Mutating a minibinder against a hemerythrin-like protein

Our starting design was a 66-residue minibinder that laid its second and third helices against a helical surface of its target, a hemerythrin-like domain-containing protein from Sulfuricella. The structures here were all computed, so every effect on binding is a prediction rather than a measurement.

The target sequence: MSKHHLIWNESLHRVGITAIDNQHREIIERVNLIADTVDQGSRYDIVQEMMDDLVLFAYEHFALEERLMTEYGFPGMEEHIAEHLGLLQKMDNLRNALRTPNPAKAALVLAFLTDWAELHILQSDREIGEFLADKGIR

The starting binder: EEEKESKESILKKIEVLLKYLKKNGDGDDLVELVNMFLNDNGGDFSPSVLEVILKILKDVVDKKKA

Structure prediction before any mutation:
């Protein structure tokens, strides 16, 4: 069992675009709230609602990034859009797994969700942030 | 509890536990969930998440043997 909370680390996570950085922090907060609720062990109806909210927020977040990439012509945008689709599919699979929850399944879903968020935040978007900063966007 | 070890070594241990759970007719939900994750990541996942998976699966298997 992991009690691993995601911690915002400015030097590792900041991409330099305020709206993106704010939404990345909001993703971390939502994942940590799910982790707290899973750790309490009995309110899976609340975990399901939190997963629904996270999925909708992730869609909104990716839509923002895709608008910025399209508006400013980011050269890698097709690859990033495909990555976003894959991430949304993973999140939907995790949400569906929790429709029939148990403690081991909830712990696995939390571990996968934490990994999903870290990989996206740590590996995604630095190039997008540098590209937009070169165009004067903050 | 195992020391931190290579991604490949942890994956092999996970595969052993998944085969045990599948063969014993229990935990089909868990086997499907882990396989979905491992397939969806295209083999690119952190060793720390694999250690968490290993621990969870070991706990499930240990309880079934008890």
């Amino acid at each position: 069992m992991s009690k691993h909370h995601l911690i915002w680390n400015e030097s590792l996570h900041r991409v330099g675009i305020t709206a993106i950085d704010n939404q990345h922090r909001e993703i971390i907060e939502r994942v940590n709230l799910i982790a707290d609720t899973v750790d309490q062990g009995s309110r899976y109806d609340i975990v399901q609602e939190m997963m629904d909210d996270l999925v909708l927020f992730a869609y909104e977040h990716f839509a923002l990034e895709e608008r910025l990439m399209t508006e400013y012509g980011f050269p890698g945008m097709e690859e990033h859009i495909a990555e976003h689709l894959g991430l949304l599919q993973k999140m939907d699979n995790l949400r569906n797994a929790l429709r029939t929850p148990n403690p081991a399944k909830a712990a696995l879903v939390l571990a996968f969700l934490t990994d999903w968020a870290e990989l996206h935040i740590l590996q995604s978007d630095r190039e997008i942030g540098e590209f937009l900063a070169d165009k004067g966007i903050r | 509890e195992e020391e931190k070890e290579s991604k490949e070594s942890i994956l092999k241990k996970i595969e052993v536990l998944l085969k045990y759970l599948k063969k014993n007719g229990d935990g089909d939900d868990l086997v499907e969930l882990v396989n979905m994750f491992l397939n969806d990541n295209g083999g690119d996942f952190s060793p720390s998440v694999l250690e968490v998976i290993l621990k969870i699966l070991k706990d499930v298997v240990d309880k079934k043997k008890a």

The binder's L33, V34, F37, I53 and I56 gathered around a hydrophobic patch formed by the target's L108 and F112. Polar contacts lined the edges. Binder D29 made a salt bridge with target K105, while binder D40, N41 and S46 hydrogen-bonded to target N93, K90 and D115, respectively. This design served as the current lead until another outranked it.

We begin with V34I, in the binder's second helix, where valine rested against target L108. The design ranked lower. Isoleucine still reached L108, but other binder residues lost contacts with target K105 and A104, so the extra methyl group may have nudged the binder out of position.

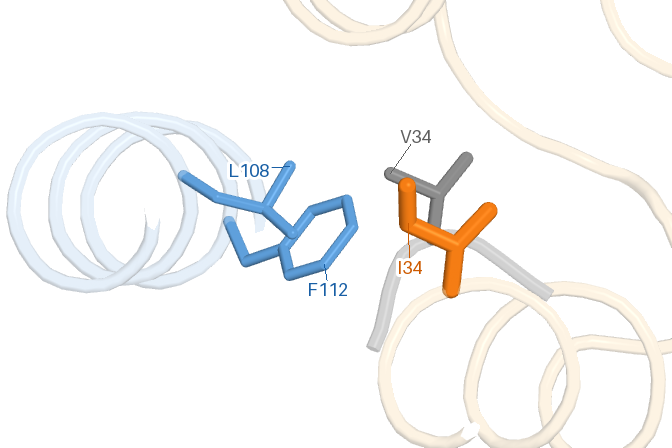
V34I beside target L108 and F112, with the old side chain in gray, the new one in orange and target residues in blue. The close-ups each come from a single predicted structure, whose polar contacts are dashed; the text counts only contacts that most of the models share.

Next door, L33F replaced a leucine that touched the target's A97, K105, L108 and F112. Predicted binding was sharply reduced. No reliable bound arrangement emerged, leaving no contacts to inspect, but a rigid ring plausibly fitted this space less well than leucine.

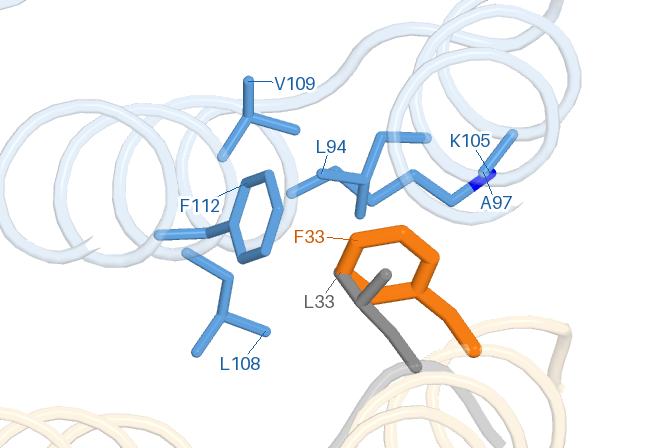
L33F among target L94, A97, K105, L108, V109 and F112.

L30V, L33Y and F37I came together in the second helix. Binder L30 had lain against target A104 and K105, L33 against the central patch, and F37 against target F112. This design ranked far lower and could not be placed with confidence. Another ring at position 33 was a reasonable suspect, although the other mutations may have contributed.

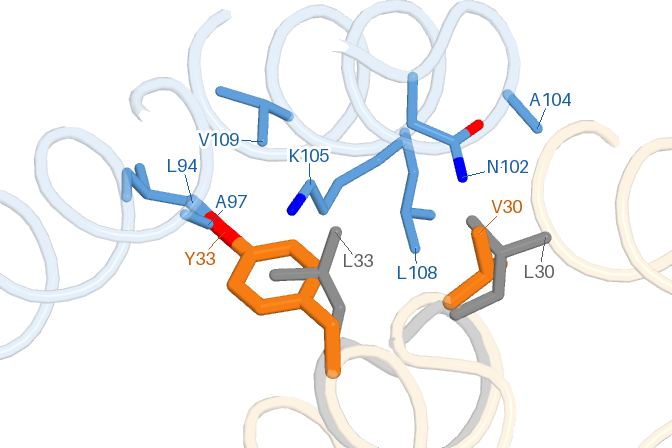
L33Y and L30V with target residues including A97, A104, K105 and L108.

Another design combined I10A, F37I and N41D. In the binder's first helix, I10 had no lasting target contact; F37 touched target F112, and the loop residue N41 hydrogen-bonded to target K90. The result was expected to be a weaker binder. I37 met target L94, L108 and F112, and its backbone bonded to K90, but D41 only grazed that lysine, and the third helix lost contact with target A111. The loss of N41's hydrogen bond or looser packing within the binder could have been responsible.

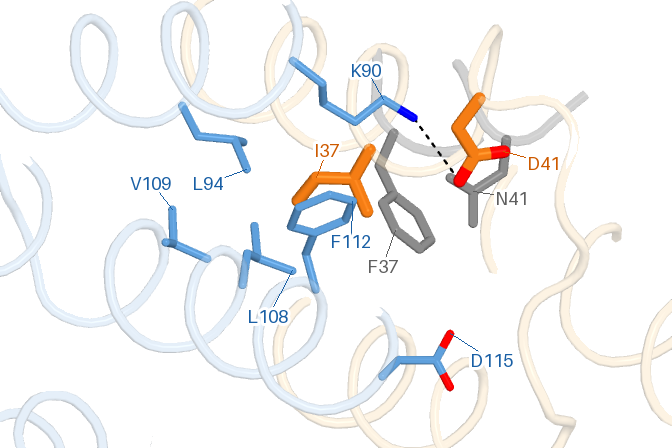
F37I and N41D with target residues including K90, L94, L108 and F112.

F37I was then joined by V49L and V52A in the third helix. F37 had touched target F112, both valines had touched target A111, and V49 also reached target D115. Predicted binding was greatly improved, and this became the current lead, with all three mutations carried forward. I37 again spanned target L94, L108 and F112 and made a backbone hydrogen bond to K90. L49 kept the valine's partners, while A52 hardly reached A111. The reshaped surface may have seated the helices better, but no single mutation can take the credit, particularly as F37I had also appeared in lower-ranked designs.

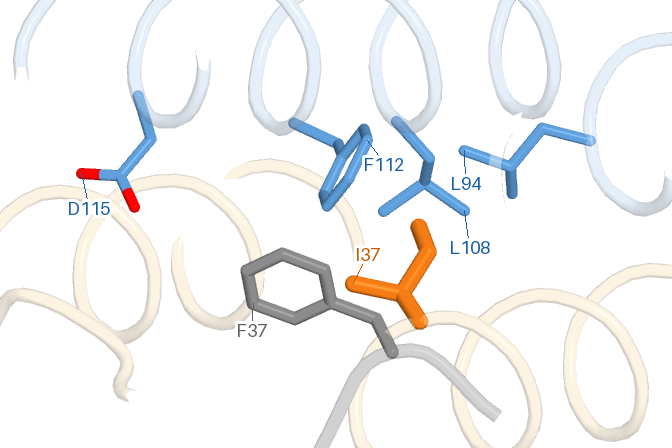
F37I beside target L94, L108, F112 and D115.

On this new background, L33W replaced a leucine that now contacted target K105, L108 and V109. The design ranked far lower. Tryptophan reached target L94, A97, L108 and V109, but binder positions 29, 30 and 33 all stopped packing against K105. Its bulk probably pried that end of the helix away, in keeping with the other rings tried here.

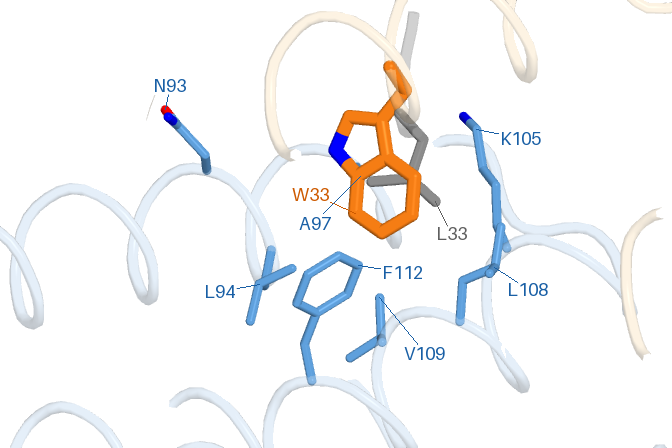
L33W with target residues including L94, A97, K105, L108 and V109.

Then came L33G, N39T and I56P. Besides the central leucine, these changed a loop asparagine that brushed target K90 and a third-helix isoleucine that covered target A104, A107 and L108. A much weaker binder was predicted, with no dependable model of the complex. Glycine removes the side chain and proline interrupts helical hydrogen bonding, so both packing and folding may have suffered.

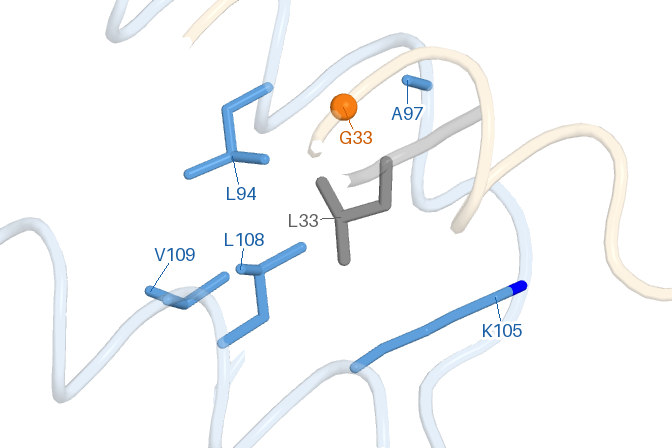
L33G among target L94, A97, K105, L108 and V109.

Further along the third helix, V60L enlarged a residue that only skimmed target A104. Predicted binding was essentially unchanged, and the mutation was not kept. Leucine also just skimmed A104. The binder's loop gained contacts with target K90 and G86 while contacts with A104 and K105 were lost elsewhere, perhaps an even trade.

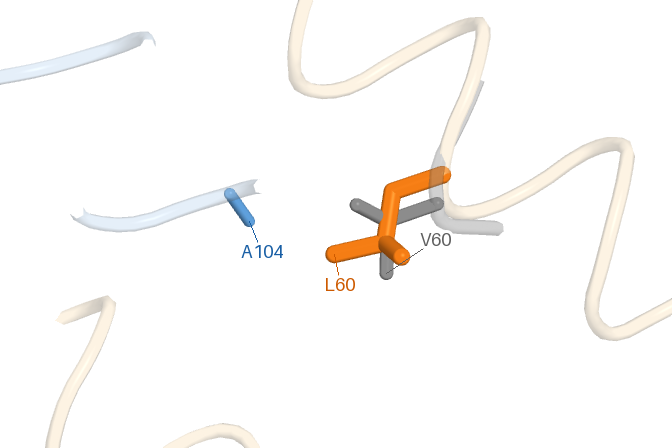
V60L beside target A104.

L17R put a charge into the first helix, at a position with no persistent target contact. It ranked about level with the current lead, which stayed in place. Arginine found no steady partner either, probably because it lay away from the interface.

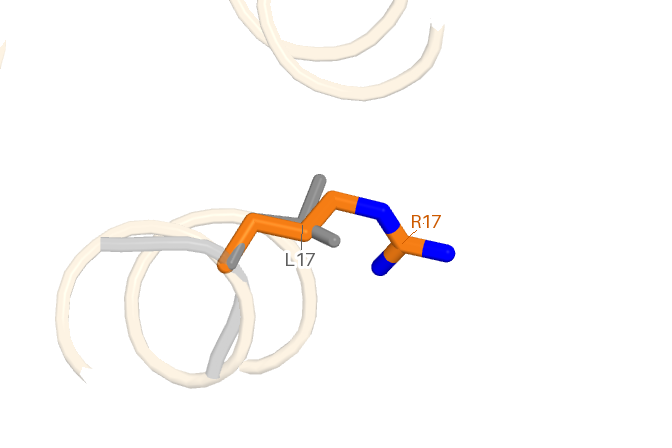
L17R, with no target residue near enough to be drawn.

V34I was tried again, now on the current lead, where valine still leaned on target L108. This time predicted binding was about the same, and valine was retained. Isoleucine kept the contact, and other binder residues gained contacts with target L94, K90 and G86. The cost of the extra methyl group apparently depended on its surroundings.

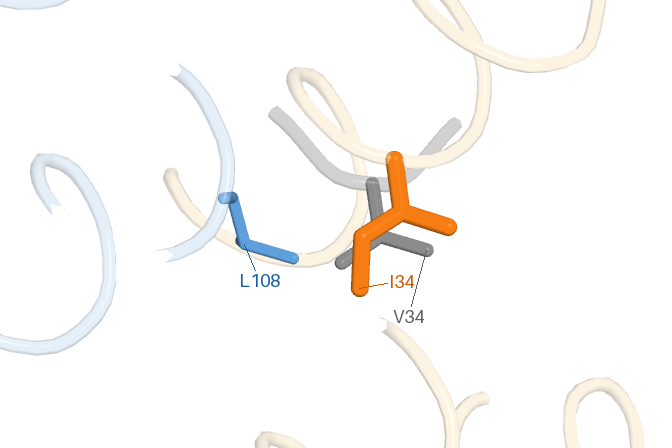
V34I beside target L108.

The next design carried D29L, L30P and L49N. Binder D29 had formed the salt bridge with target K105, L30 had touched target A104 and K105, and L49 had touched target A111 and D115. It ranked far lower, and its position on the target was uncertain. Removing the charge, putting proline in a helix and making a packing residue polar were all plausible causes.

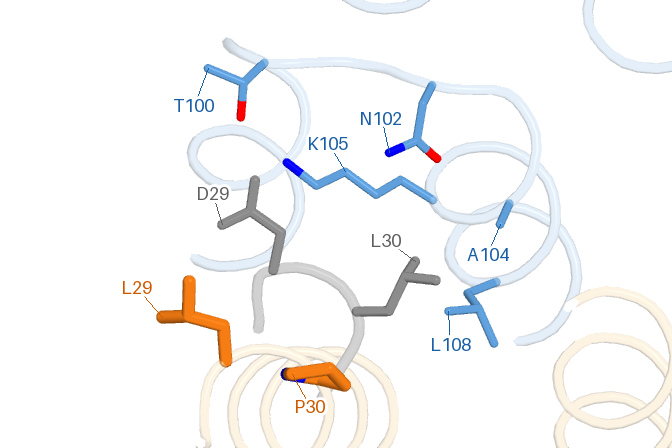
D29L and L30P, laid onto the earlier design's pose, near target T100, N102, A104, K105 and L108.

M36S, S46K and I56V were spread across the interface. In the second helix, M36 had rested on target N93 and L94; the loop's S46 had bonded to target D115; and I56 had covered target A104, A107 and L108. Predicted binding was reduced. S36 hydrogen-bonded to N93 but left L94, and V56 no longer reached A107. K46 bonded to D115 through its backbone, touched target L119 and formed a salt bridge with target E118. The new polar contacts may not have repaid the lost packing, though the effects could not be separated.

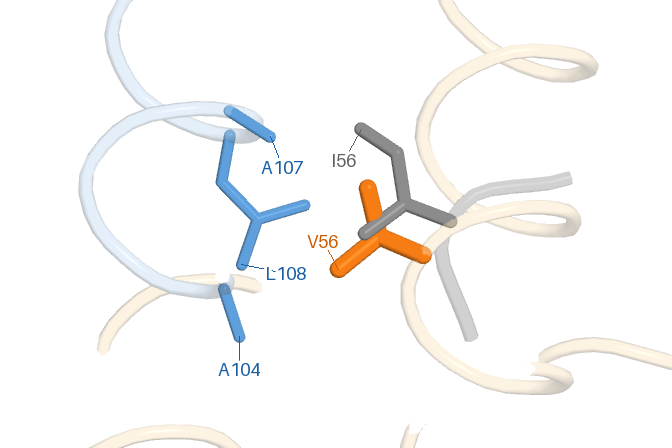
I56V beside target A104, A107 and L108.

I53L moved the branch point of a third-helix side chain that sat against target L108. The ranking hardly moved, so isoleucine stayed. Leucine made only glancing contact with target L108 and A111, and binder I56 left target A104, but new loop contacts with target K90 and G86 may have compensated.

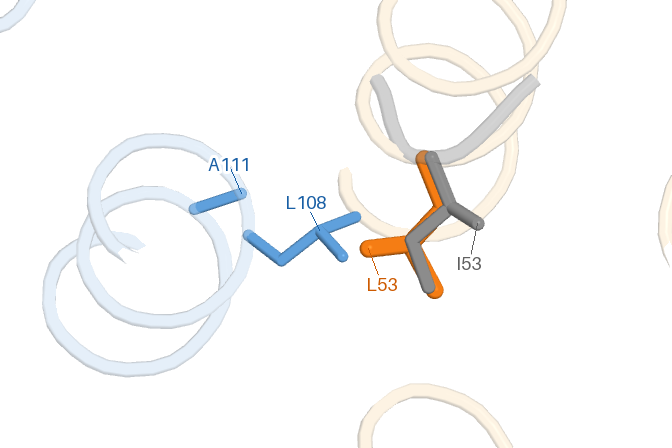
I53L beside target L108 and A111.

L49Y put an aromatic ring where leucine had met target A111 and D115. This design was expected to be a far weaker binder. Tyrosine kept both partners and added target F112, but binder I37 lost its contact with target L108 and its backbone bond to K90. The ring seems to have gained its own contact by unsettling the centre of the interface.

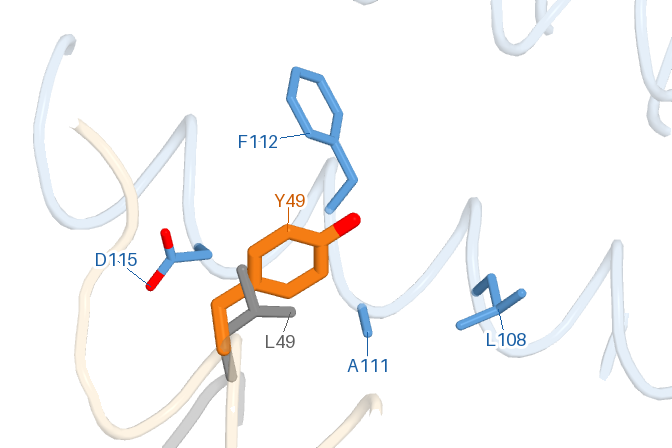
L49Y among target L108, A111, F112 and D115.

In the binder's loop, F45A removed a ring that lay just within reach of target D115. Predicted binding was effectively unchanged, and the current lead stood. Alanine made no stable target contact, suggesting that the ring had contributed little there.

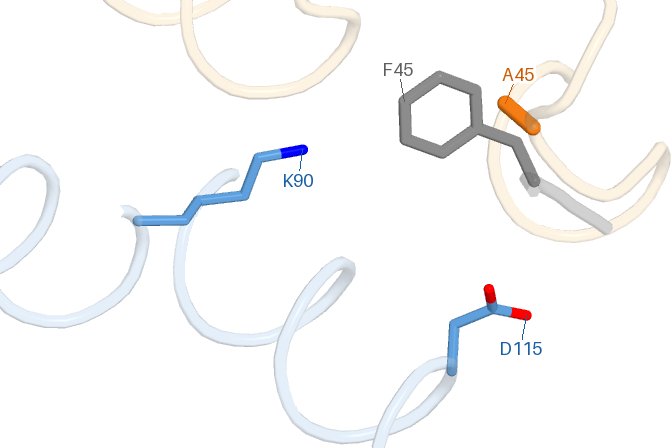
F45A near target K90 and D115.

M36E exchanged the methionine lying on target N93 and L94 for glutamate. The design ranked higher and became the current lead. Glutamate kept both contacts, hydrogen-bonded to N93 and also lay against target K90. Nearby, binder N39 bonded to K90, N41 bonded to the backbone of target G86, and L33 reached L94. Unlike serine, glutamate was probably long enough to preserve packing while adding a polar tip. Its charge may also have suited the lysine, although no salt bridge was seen.

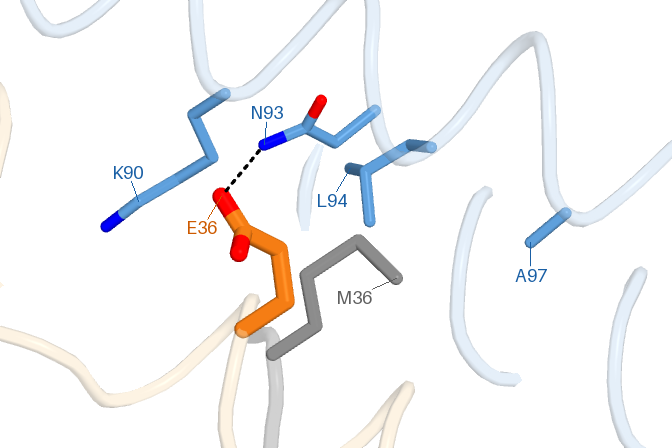
M36E among target K90, N93, L94 and A97.

S48P changed a serine near the start of the third helix that had no regular contact with the target. Predicted binding was reduced. Proline made none either, yet binder E36 and N39 lost interactions with target K90, and binder L33 left target L94. A change in backbone geometry might have spread across the interface, but local contacts offered no explanation.

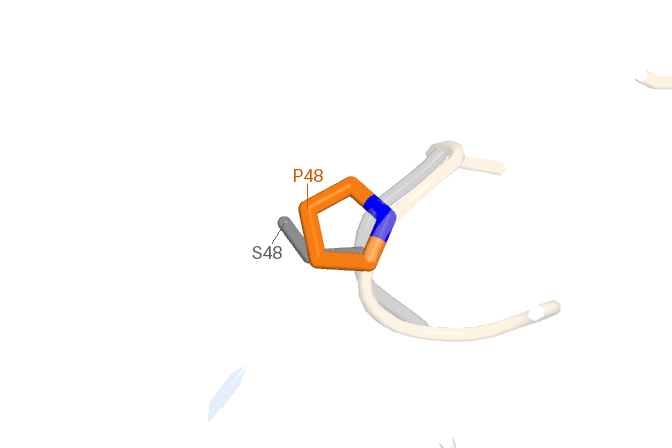
S48P, with no target residue close enough to show.

K12A and V16A in the first helix were combined with A66Q at the binder's C-terminus. None of the original residues had held a steady target contact. The design ranked about the same and was not carried forward. The replacements also stayed off the interface, which probably explains their small combined effect.

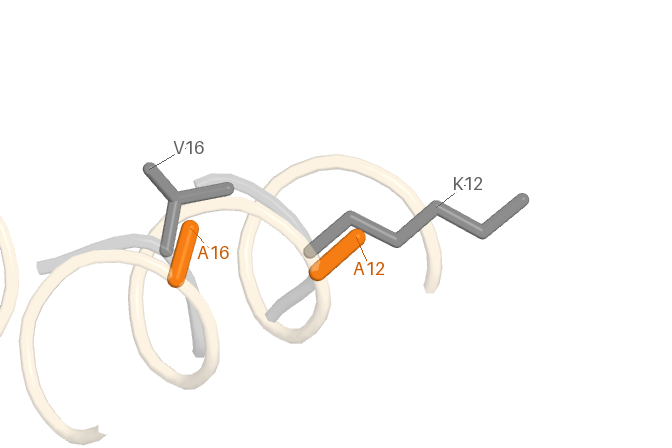
K12A and V16A, with no target residue within drawing distance.

N39G removed the side chain of a loop residue that now hydrogen-bonded to target K90 through both side chain and backbone. The design was expected to be a weaker binder. Glycine scarcely met K90, binder N41 lost its hold on target G86, and binder L33 left target L94. Asparagine had probably helped to position the whole loop, which flexible glycine did less well.

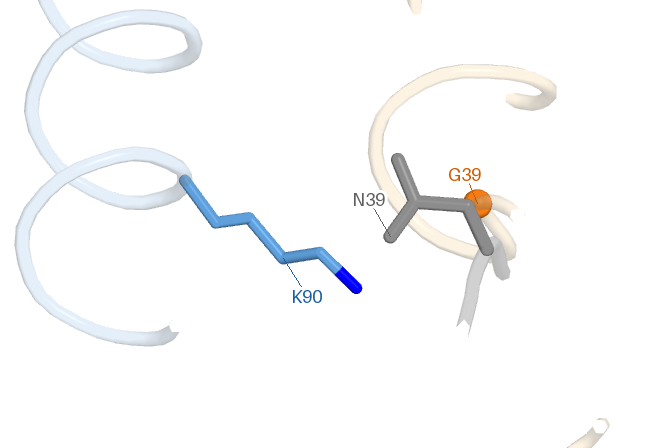
N39G beside target K90.

The best design overall therefore carried M36E, F37I, V49L and V52A. It ranked far higher than the start, and its interface was predicted with confidence.

Its sequence: EEEKESKESILKKIEVLLKYLKKNGDGDDLVELVNEILNDNGGDFSPSLLEAILKILKDVVDKKKA

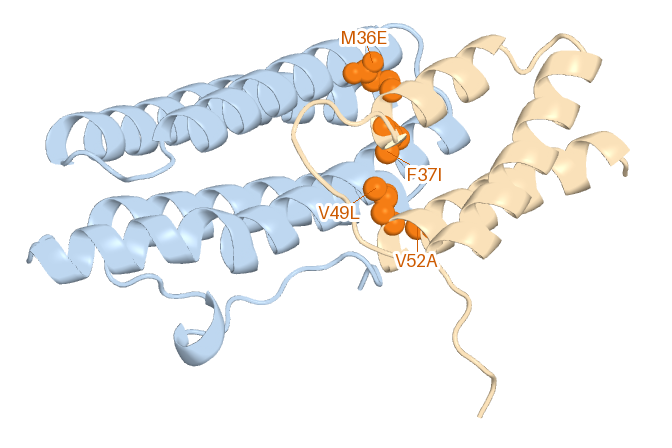
The whole final complex, with the target in pale blue, the binder in pale orange and the side chains that differ from the start as orange spheres.

So what did this target want from a binder? The predictions favored medium-sized aliphatic side chains over the target's L94, L108 and F112: leucine at binder position 33 and, as part of a combination, isoleucine at 37, supported by V34 and I53. Binder L30 and I56 extended that surface over target A104, while leucine at 49, accompanied by a small residue at 52, covered target A111 and D115.

Around the edge, they favored polar partners: aspartate at binder position 29 for target K105, glutamate at 36 for target N93 and K90, asparagines at 39 and 41 for target K90 and G86, and serine at 46 for target D115. Of these, only positions 36 and 39 were tested alone. The predictions argued against aromatic rings at 33 or 49, glycine at 39 and proline in the contacting helices, and they showed no gain from the mutations tried in the first helix.